Q: The target is the ABC transporter ATP-binding domain protein from Streptococcus urinalis.

Its sequence: MFFQAMMDDYAENPRLFILSTHLIQEVENYLTHVIMLKEGQVFLNESIEVVQAKSIKVQQANVSDRNIIGKKQLGSFEEYYLFDDISEDDQELILANGGKLDHYDLQTLFNYLMEV

The starting antibody Fv: VH: QVQLTESGPGLVAPSQSLSITCTVSGFNHFIEQAHWVRQPPGKGLEWLVVIDFPGDTEYNSALKSRLSISKDNSKSQVFLKMNSLQTDDTAMYYCARGSNLTYWGQGTTLTVSS VL: DIELTQSPATLSVTPGDSVSLSCRASQSVQSYLHWYQQKSHESPRLLIKYASILLSGIPSRFSGSGSGTDFTLSINSVETEDFGMYFCQQNYNYPHTFGGGTKLEIK

The predicted pose of the binder on its target:
């Protein structure tokens, strides 16, 4: 309700909206920029496109060269949550070697960054 | 932009311990891996240790029993400790950030001498 | 541990020459091989990541090639500012390791 009204107003009168929320799933699709704070410090300050591109999870893949922010047991394998640039060539290599790769949402990123 | 500054004791006697600090500035630096790398005078680079965002660590296998790494995100600092120093631990000690060691500090010299 | 062997240990050239520096891994590192330059009294500088991707701001006379175990850094028409040490590094497996370096010096 509130966000739909705000987006309707933005479409007619584009301007800067600043939101403070922990219910990220409700707003992720409307954001252009993300700032995350922890203990009074800026932990993340990026465009939503950069954040989404870096929010990659992998399984059955070598991650020794990556910024791991979390992991989760997935049956007999671990699933690694990364915040890292992975080139198209590296993504193809992960898949060719039997790995799996997907993106994860902003709420998941927030939960991992704030958990520590 | 990311800046890295190492600070340490300079001169230490054999058998003592090293403690050196890397202070990091710039946005998003909390998420990047932090590494320590050393270089003995006139020699090559030796990777020592990494700490990632959750605090997980990996060590140079030959030095693991003498090394530890920790961090304090509230102070934007990464710490290297090394025990049982010998003269062949004399080197320049660098901190570096990013999975590809993209950002390097200026280094701090450690001399281990009687 | 994955050993990286760089050759030659020293390469003496005249400015304008073209050169190739070799890095060989003891086992496959796929394309997880990176090249650094270190000038006298300076920190290392990343030149090439993932064997062949040139970092922004690095002159186009630098290039890299290879995969698996054999890697090459090439410099077309060496300039006076290119003299110094060159290191390869792998981050495919822990522990991460560096090669012994190649010194590029004026003849």
């Amino acid at each position: 309700m509130f966000f739909q009204a705000m987006m309707d107003d933005y479409a007619e009168n584009p301007r800067l909206f600043i939101l403070s929320t922990h219910l990220i799933q409700e707003v992720e699709n409307y954001l252009t920029h993300v700032i995350m704070l922890k203990e009074g410090q800026v932990f993340l300050n990026e465009s939503i496109e950069v954040v989404q591109a870096k929010s990659i999870k992998v399984q059955q893949a070598n991650v020794s060269d990556r910024n791991i922010i979390g992991k989760k047991q997935l049956g007999s394998f671990e699933e690694y949550y990364l915040f890292d640039d992975i080139s198209e060539d590296d993504q193809e290599l992960i898949l060719a070697n039997g790995g799996k790769l997907d993106h994860y949402d902003l709420q998941t990123l927030f939960n991992y960054l704030m958990e520590v | 932009q990311v800046q890295l500054t190492e600070s340490g004791p300079g001169l230490v006697a054999p058998s003592q311990s090293l403690s050196i600090t890397c202070t990091v500035s710039g946005f998003n630096h909390f998420i990047e891996q932090a590494h320590w790398v050393r270089q003995p005078p006139g020699k090559g680079l030796e990777w020592l240790v990494v700490i990632d965002f959750p605090g997980d660590t990996e060590y140079n296998s030959a030095l693991k029993s003498r090394l530890s790494i920790s961090k304090d995100n509230s102070k934007s600092q990464v710490f290297l400790k090394m025990n049982s120093l010998q003269t062949d631990d004399t080197a320049m000690y660098y901190c570096a950030r990013g999975s590809n060691l993209t950002y390097w500090g200026q280094g701090t010299t450690l001399t281990v001498s009687s | 541990d994955i050993e990286l062997t760089q050759s030659p240990a020293t390469l003496s050239v005249t400015p304008g020459d073209s050169v190739s520096l070799s890095c060989r891994a003891s086992q496959s590192v796929q394309s997880y091989l990176h090249w650094y330059q270190q000038k006298s009294h300076e920190s290392p500088r990343l030149l090439i990541k993932y064997a062949s991707i040139l970092l922004s701001g690095i002159p186009s006379r630098f290039s890299g090639s290879g995969s698996g175990t054999d890697f090459t850094l090439s410099i077309n028409s060496v300039e006076t500012e290119d003299f110094g040490m060159y290191f390869c590094q792998q981050n495919y497996n822990y522990p991460h390791t560096f090669g012994g370096g190649t010194k590029l010096e004026i003849k």

A: Every structure and outcome here comes from computed predictions of the interface, with no affinity measured.

Q: Numbering sequentially along each chain, with H: for heavy, L: for light and no prefix for the target, round one is L:Y92N. What happens?

A: L:Y92 rests against N62, and its backbone hydrogen-bonds to N62 and S64. Predicted affinity is about unchanged, so the starting antibody remains the working design. Asparagine loses the packing but keeps the backbone bonds, which suggests the ring is dispensable.

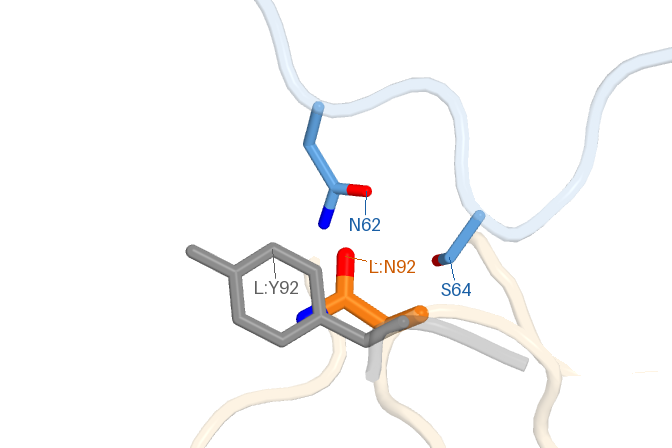
L:Y92N beside N62 and S64, with the old side chain gray, the new one orange and target residues blue. Only one of the repeated predictions is pictured each time, with dashes for its possible hydrogen bonds; some don't hold up in repeat predictions, and the text doesn't count them.

Q: How does H:I31W/H:F53V/L:N93S fare in round two?

A: H:I31 packs against F83 and L113, H:F53 sits among F43, I69, L113 and V116, and L:N93 grazes N62 and S64. The set comes out behind in the prediction. The antibody cannot be placed reliably, so there are no new contacts to interpret. Enlarging one hydrophobic side chain while shrinking another may spoil the fit.

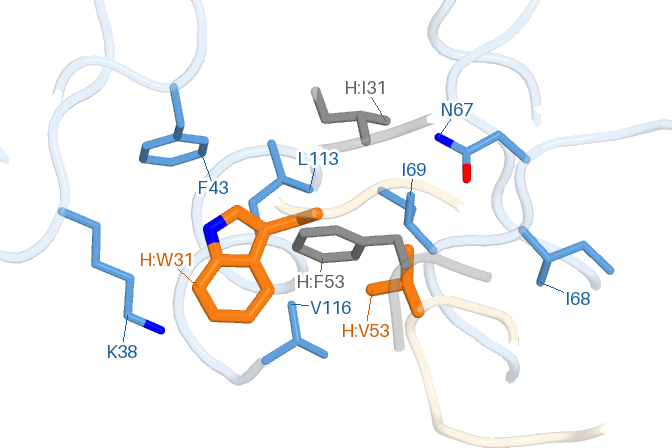
H:I31W/H:F53V with F43, I69, L113 and V116.

Q: Round three is H:I31R alone. What does it do?

A: It replaces the isoleucine lying against F83 and L113. Predicted affinity falls sharply. Again no trustworthy pose emerges, but a charged side chain is probably costly to bury against these nonpolar residues.

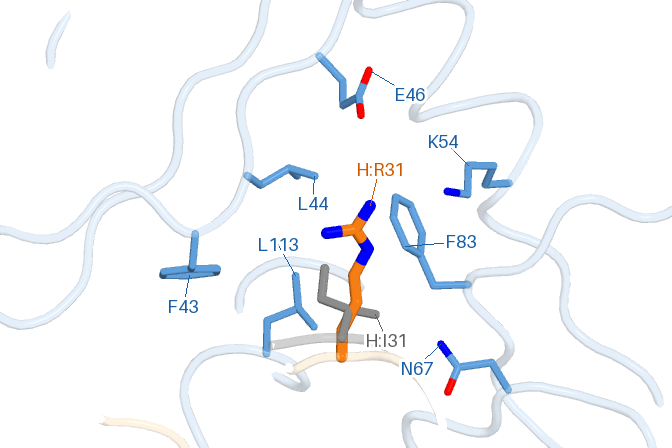
H:I31R with F43, E46, F83 and L113.

Q: What about L:H96Y in round four?

A: L:H96, in CDR-L3, only brushes S64. The substitution is predicted to improve binding and enters the working design. Tyrosine hydrogen-bonds to the S64 backbone, likely because it reaches farther than histidine. Elsewhere, H:N28 gains packing against L44 and H:D56 forms a salt bridge with K71, although that bridge also appears in round one without benefit.

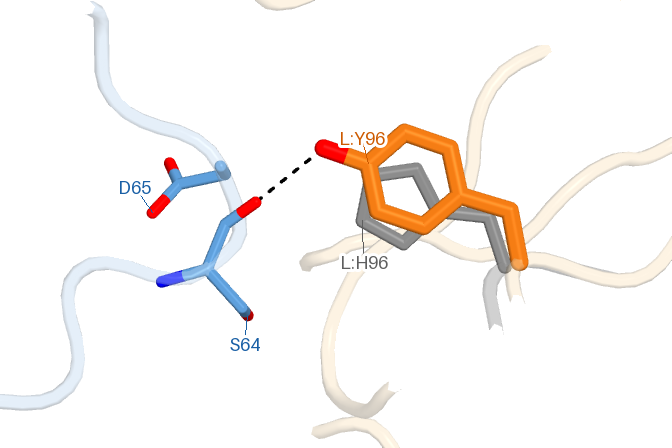
L:H96Y beside S64 and D65.

Q: Round five tries L:Y94Q. How does it compare?

A: L:Y94 lies against S64 and hydrogen-bonds to its backbone. The substitution is expected to hurt badly. Glutamine makes no lasting target contact, the backbone bonds from L:N91 and L:Y92 to S64 disappear, and the K71 salt bridge goes too. H:Q33 gains a bond to S64, apparently too little to compensate. The ring may help seat the whole CDR-L3 loop.

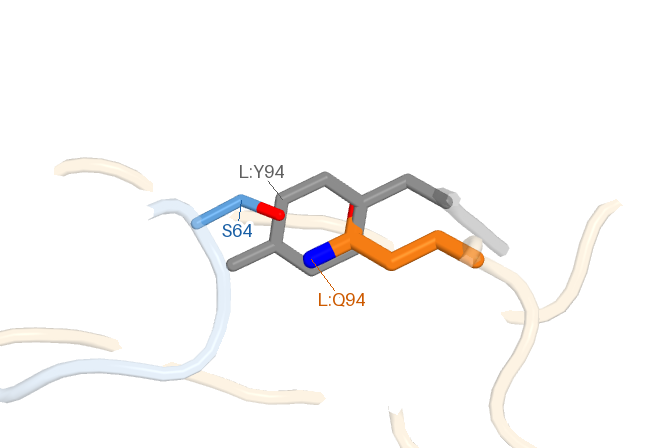
L:Y94Q beside S64.

Q: What comes of H:Q33P/H:A34S/H:P54I in round six?

A: H:Q33 hydrogen-bonds to the R66 backbone and, through its own backbone, to N67. H:A34 has no stable contact, and H:P54 touches I69. Predicted affinity rises, and all three join the working design. H:P33 packs against N67, H:I54 spans I69 and K71, and H:S34 stays out of contact. H:S99 also gains a bond to the R66 backbone. Broader nonpolar packing is a plausible cause, but no single substitution can take the credit.

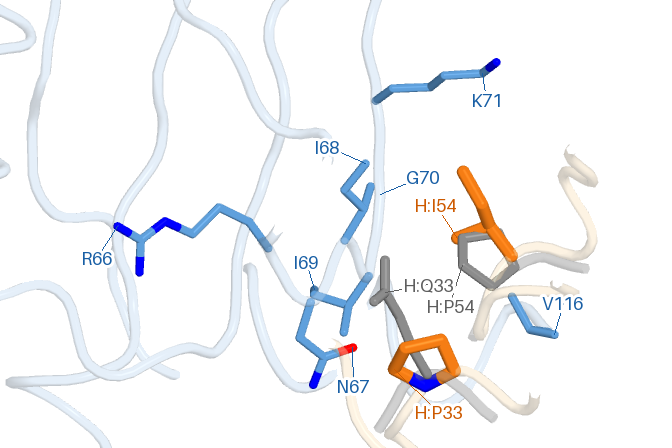
H:Q33P/H:P54I with R66, N67, I69 and K71.

Q: And round seven, H:F30M/L:N91Y/L:Y92T?

A: H:F30 contacts Q41 and F43, and L:N91 rests on D65. The backbones of L:N91 and L:Y92 bond to S64, the latter also to N62. This variant comes out far behind in the prediction. Methionine still meets F43, but both light-chain positions disengage, and L:Y32 leaves D65. Tyrosine may be too bulky at L:91, though its effect is not isolated.

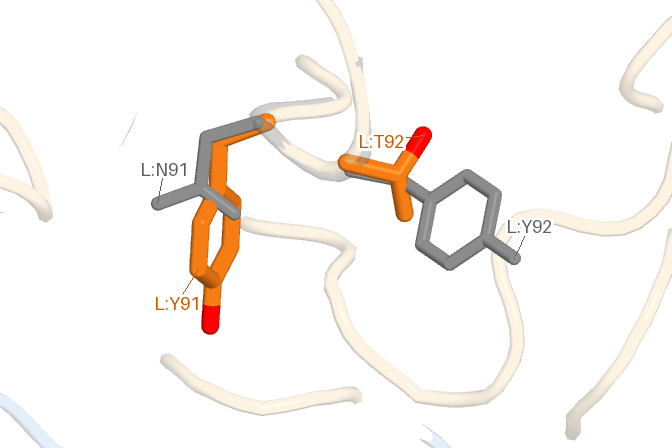
L:N91Y/L:Y92T, with the old binder overlaid on the new pose and no target residue near enough to draw.

Q: Round eight brings L:Y92W/L:Y94R/L:Y96L. What is predicted?

A: L:Y92 bonds through its backbone to N62 and S64. L:Y94 and L:Y96 both bond to the S64 backbone, with L:Y94 also packing there. The set is expected to reduce affinity. Tryptophan lies against N62 without the backbone bonds, arginine keeps its hydrogen bond but loses the packing, and leucine has no stable contact. A looser hold around S64 is the likely cost.

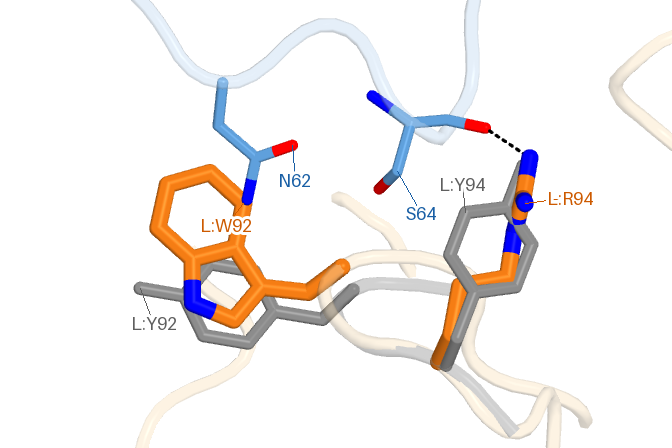
L:Y92W/L:Y94R beside N62 and S64.

Q: What does H:F27L/H:N28T/H:F53K do in round nine?

A: H:F27 touches V42, while H:N28 packs against L44 and bonds to E46 and the N45 backbone. H:F53 occupies the hydrophobic patch of F43, I69, L113 and V116. Together, the substitutions are predicted to impair binding. Leucine loses V42, and threonine shifts to Q41. Lysine bonds to the Y112 and E115 backbones but packs only against L113. The new polar contacts probably cannot repay the lost nonpolar surface.

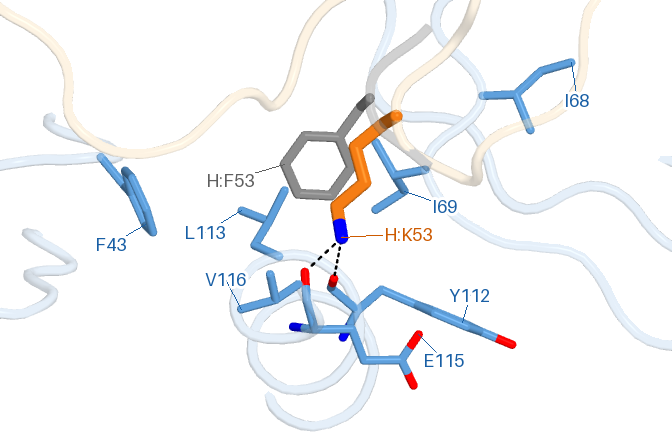
H:F53K with F43, I69, Y112, L113 and E115.

Q: Where does round ten, H:P33T/H:F53W/L:Y96G, land?

A: H:P33 rests on N67, H:F53 covers the hydrophobic patch, and L:Y96 bonds to the S64 backbone. Predicted affinity falls steeply. Threonine keeps N67, but tryptophan misses F43, glycine offers no contact, and H:S99 lets go of R66. Losses in several parts of the interface may add up.

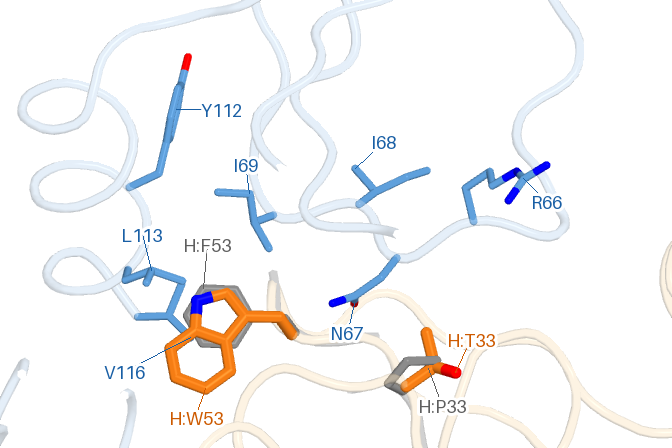
H:P33T/H:F53W with R66, N67, I69, L113 and V116.

Q: Round eleven is H:F53V/L:Y50K/L:Y94T. What follows?

A: Beforehand, H:F53 fills its patch, L:Y50 hydrogen-bonds to D65, and L:Y94 packs and bonds at S64. The combination is expected to hurt. Valine reaches only I69 and V116, threonine loses S64, and lysine puts a positive charge near R66. Both reduced packing and charge repulsion could contribute.

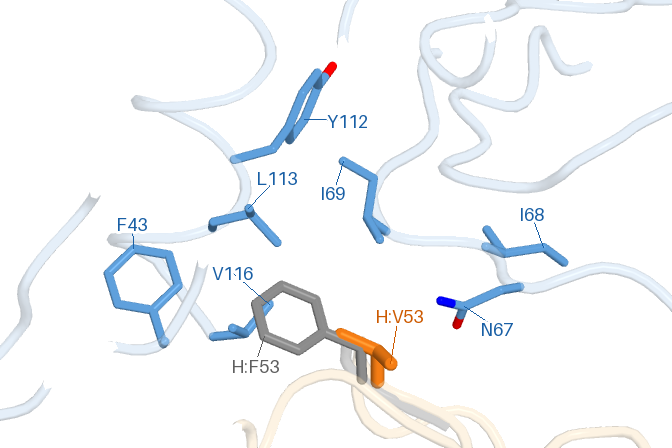
H:F53V with F43, I69, L113 and V116.

Q: How about H:P33Q/H:S99I/L:Y96F in round twelve?

A: H:P33 contacts N67, H:S99 lies against D65 and R66 and bonds to their backbones, and L:Y96 bonds to the S64 backbone. The variant comes out behind in the prediction. Glutamine merely skims S64 and R66. Isoleucine and phenylalanine pack against the old partners without hydrogen bonds, and L:Y94 loses its bond too. Removing hydroxyls may leave this target loop's backbone short of polar partners.

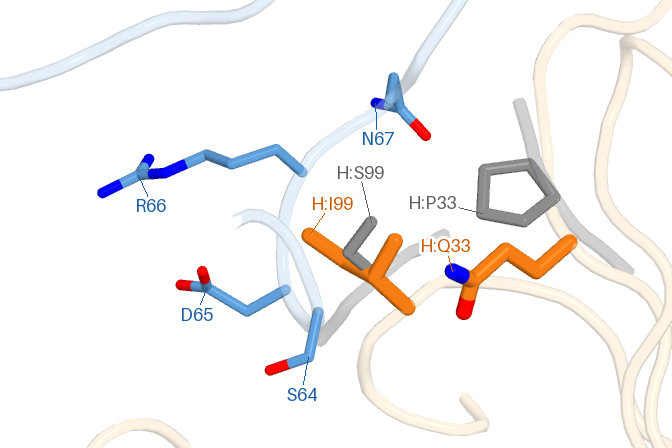
H:P33Q/H:S99I with S64, D65, R66 and N67.

Q: Round thirteen tries H:D52Y/L:N91S/L:Y94F. How does it fare?

A: H:D52 hardly reaches I68, L:N91 rests on D65 with a backbone bond to S64, and L:Y94 packs and bonds at S64. The set is expected to enhance affinity and is carried into the working design. H:Y52 now bonds to the S64 backbone, L:S91 bonds to D65, and L:F94 keeps a ring against S64. H:S99 trades its R66 bond for one to D84, and L:Y32 engages N62, while L:Y92 and L:Y96 lose their S64 bonds.

The gain may come from this rearranged network as a whole. Set beside round five, it suggests that the ring at L:94 matters more than the hydroxyl.

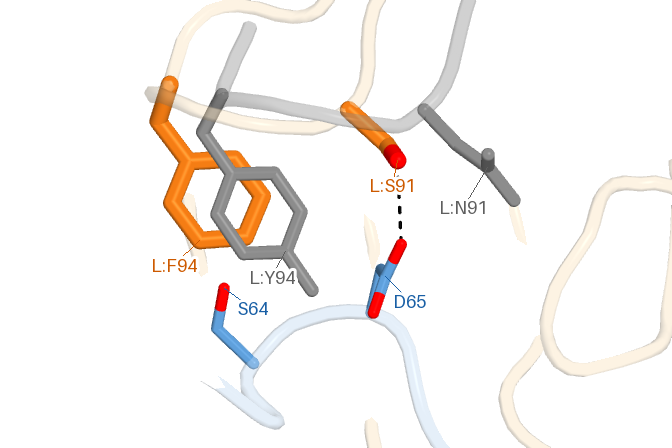
L:N91S/L:Y94F beside S64 and D65.

Q: What happens with H:F30L/H:I31Q/H:D56L in round fourteen?

A: H:F30 touches F43, and H:D56 pairs with K71. H:I31 packs against F43, F83 and L113, with a backbone bond to N67. The substitutions are predicted to impair binding severely. H:L30 keeps F43, but glutamine retains only L113 and the backbone bond, and H:L56 cannot form the salt bridge. As in round three, polarity at H:31 looks unwelcome, though the lost charge pair may share the blame.

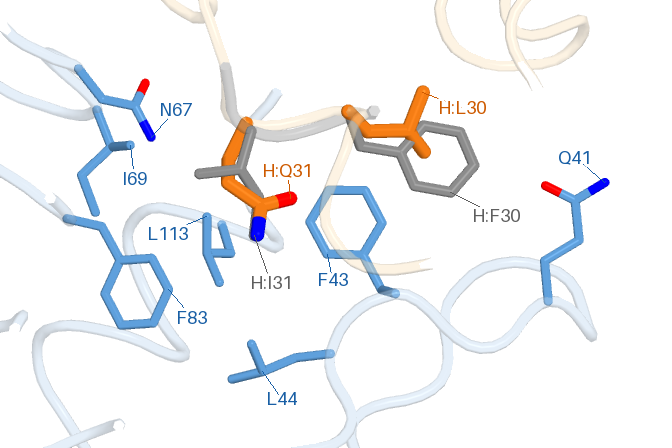
H:F30L/H:I31Q with F43, N67, F83 and L113.

Q: And H:F30T/H:D56E/H:S99A in round fifteen?

A: H:F30 meets F43, H:D56 pairs with K71, and H:S99 rests on R66 while bonding to D84. The prediction is about level, so the working design stands. Threonine still touches F43, glutamate preserves the salt bridge, and alanine packs against R66 and N67 without the D84 bond. Each seems to preserve enough of the old role.

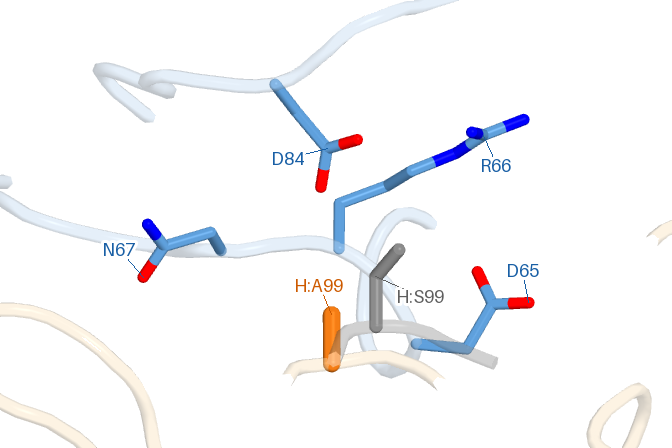
H:S99A with D65, R66, N67 and D84.

Q: Round sixteen is H:H29Y/H:E32Q/H:N100G. What is its effect?

A: H:H29 has no persistent contact, while H:E32 grazes N67 and H:N100 grazes D65. Predicted affinity hardly moves, and the set is not kept. The replacements are just as peripheral, which probably explains the tolerance.

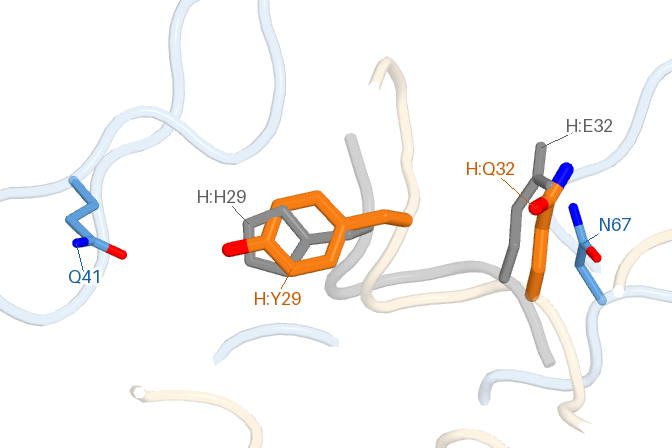
H:H29Y/H:E32Q with Q41 and N67.

Q: What does H:F30W do in round seventeen?

A: H:F30 lies against F43. The substitution is expected neither to help nor to hurt, so phenylalanine stays. Tryptophan makes the same contact, and its extra surface apparently finds no new partner.

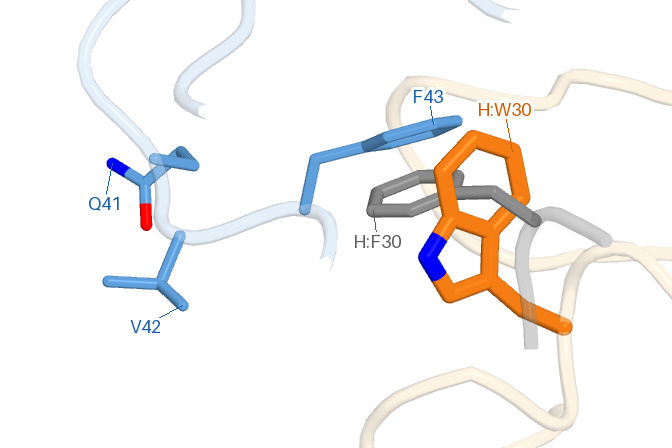
H:F30W beside Q41, V42 and F43.

Q: How does round eighteen, H:F53Y/L:Q30A/L:Y50F, compare?

A: H:F53 covers the hydrophobic patch, L:Q30 brushes N97, and L:Y50 packs against and bonds to D65 and R66. Predicted binding is about the same, leaving the working design in place. H:Y53 keeps the patch and adds bonds to K38 and the L113 backbone. Alanine has no stable contact, while L:F50 gives up its hydrogen bonds but extends its packing to D90 and L93. Gains and losses may cancel.

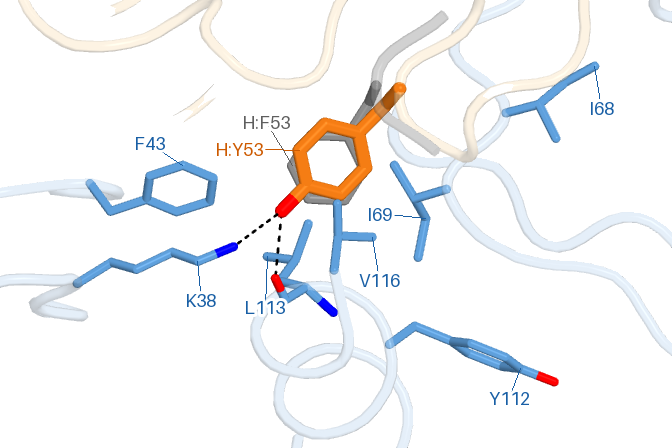
H:F53Y with K38, F43, I69, L113 and V116.

Q: Which design is best overall?

A: It is the working design from round thirteen, carrying H:Q33P/H:A34S/H:D52Y/H:P54I/L:N91S/L:Y94F/L:H96Y. It comes out far ahead of the start in the prediction, and its interface is modelled with moderate confidence.

Its sequence: VH: QVQLTESGPGLVAPSQSLSITCTVSGFNHFIEPSHWVRQPPGKGLEWLVVIYFIGDTEYNSALKSRLSISKDNSKSQVFLKMNSLQTDDTAMYYCARGSNLTYWGQGTTLTVSS VL: DIELTQSPATLSVTPGDSVSLSCRASQSVQSYLHWYQQKSHESPRLLIKYASILLSGIPSRFSGSGSGTDFTLSINSVETEDFGMYFCQQSYNFPYTFGGGTKLEIK

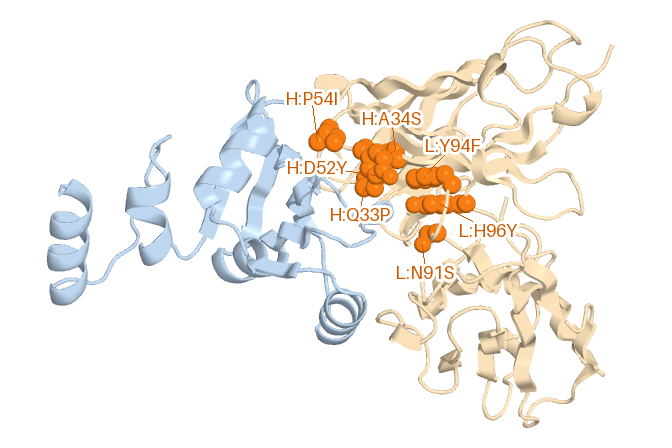
The whole final complex, with the target pale blue, the binder pale orange and side chains that differ from the start as orange spheres.

Q: What does this target want from a binder?

A: The predictions favor nonpolar cover for F43, I69, F83, L113 and V116, supplied by isoleucine at H:31 and phenylalanine, or possibly tyrosine, at H:53. Beside these, the favored design places H:P33 on N67, H:I54 across I69 and K71, and an acidic side chain at H:56 opposite K71.

Along the loop from N62 to R66, they favor aromatic rings mixed with hydrogen-bonding groups. That means a ring at L:94 against S64, tyrosines at H:52, L:32 and L:96, an aromatic at L:50, and small residues at L:91 and H:99 near D65 and R66. Many of these preferences are inferred from grouped substitutions, so their individual weights are uncertain. H:30 and the peripheral H:29, H:32 and H:100 appear tolerant.

The clearest things to avoid are arginine at H:31 and loss of the ring at L:94. With less certainty, the predictions also disfavor glutamine at H:31, a small, charged or oversized residue at H:53, bulk at L:91, and a positive charge beside R66.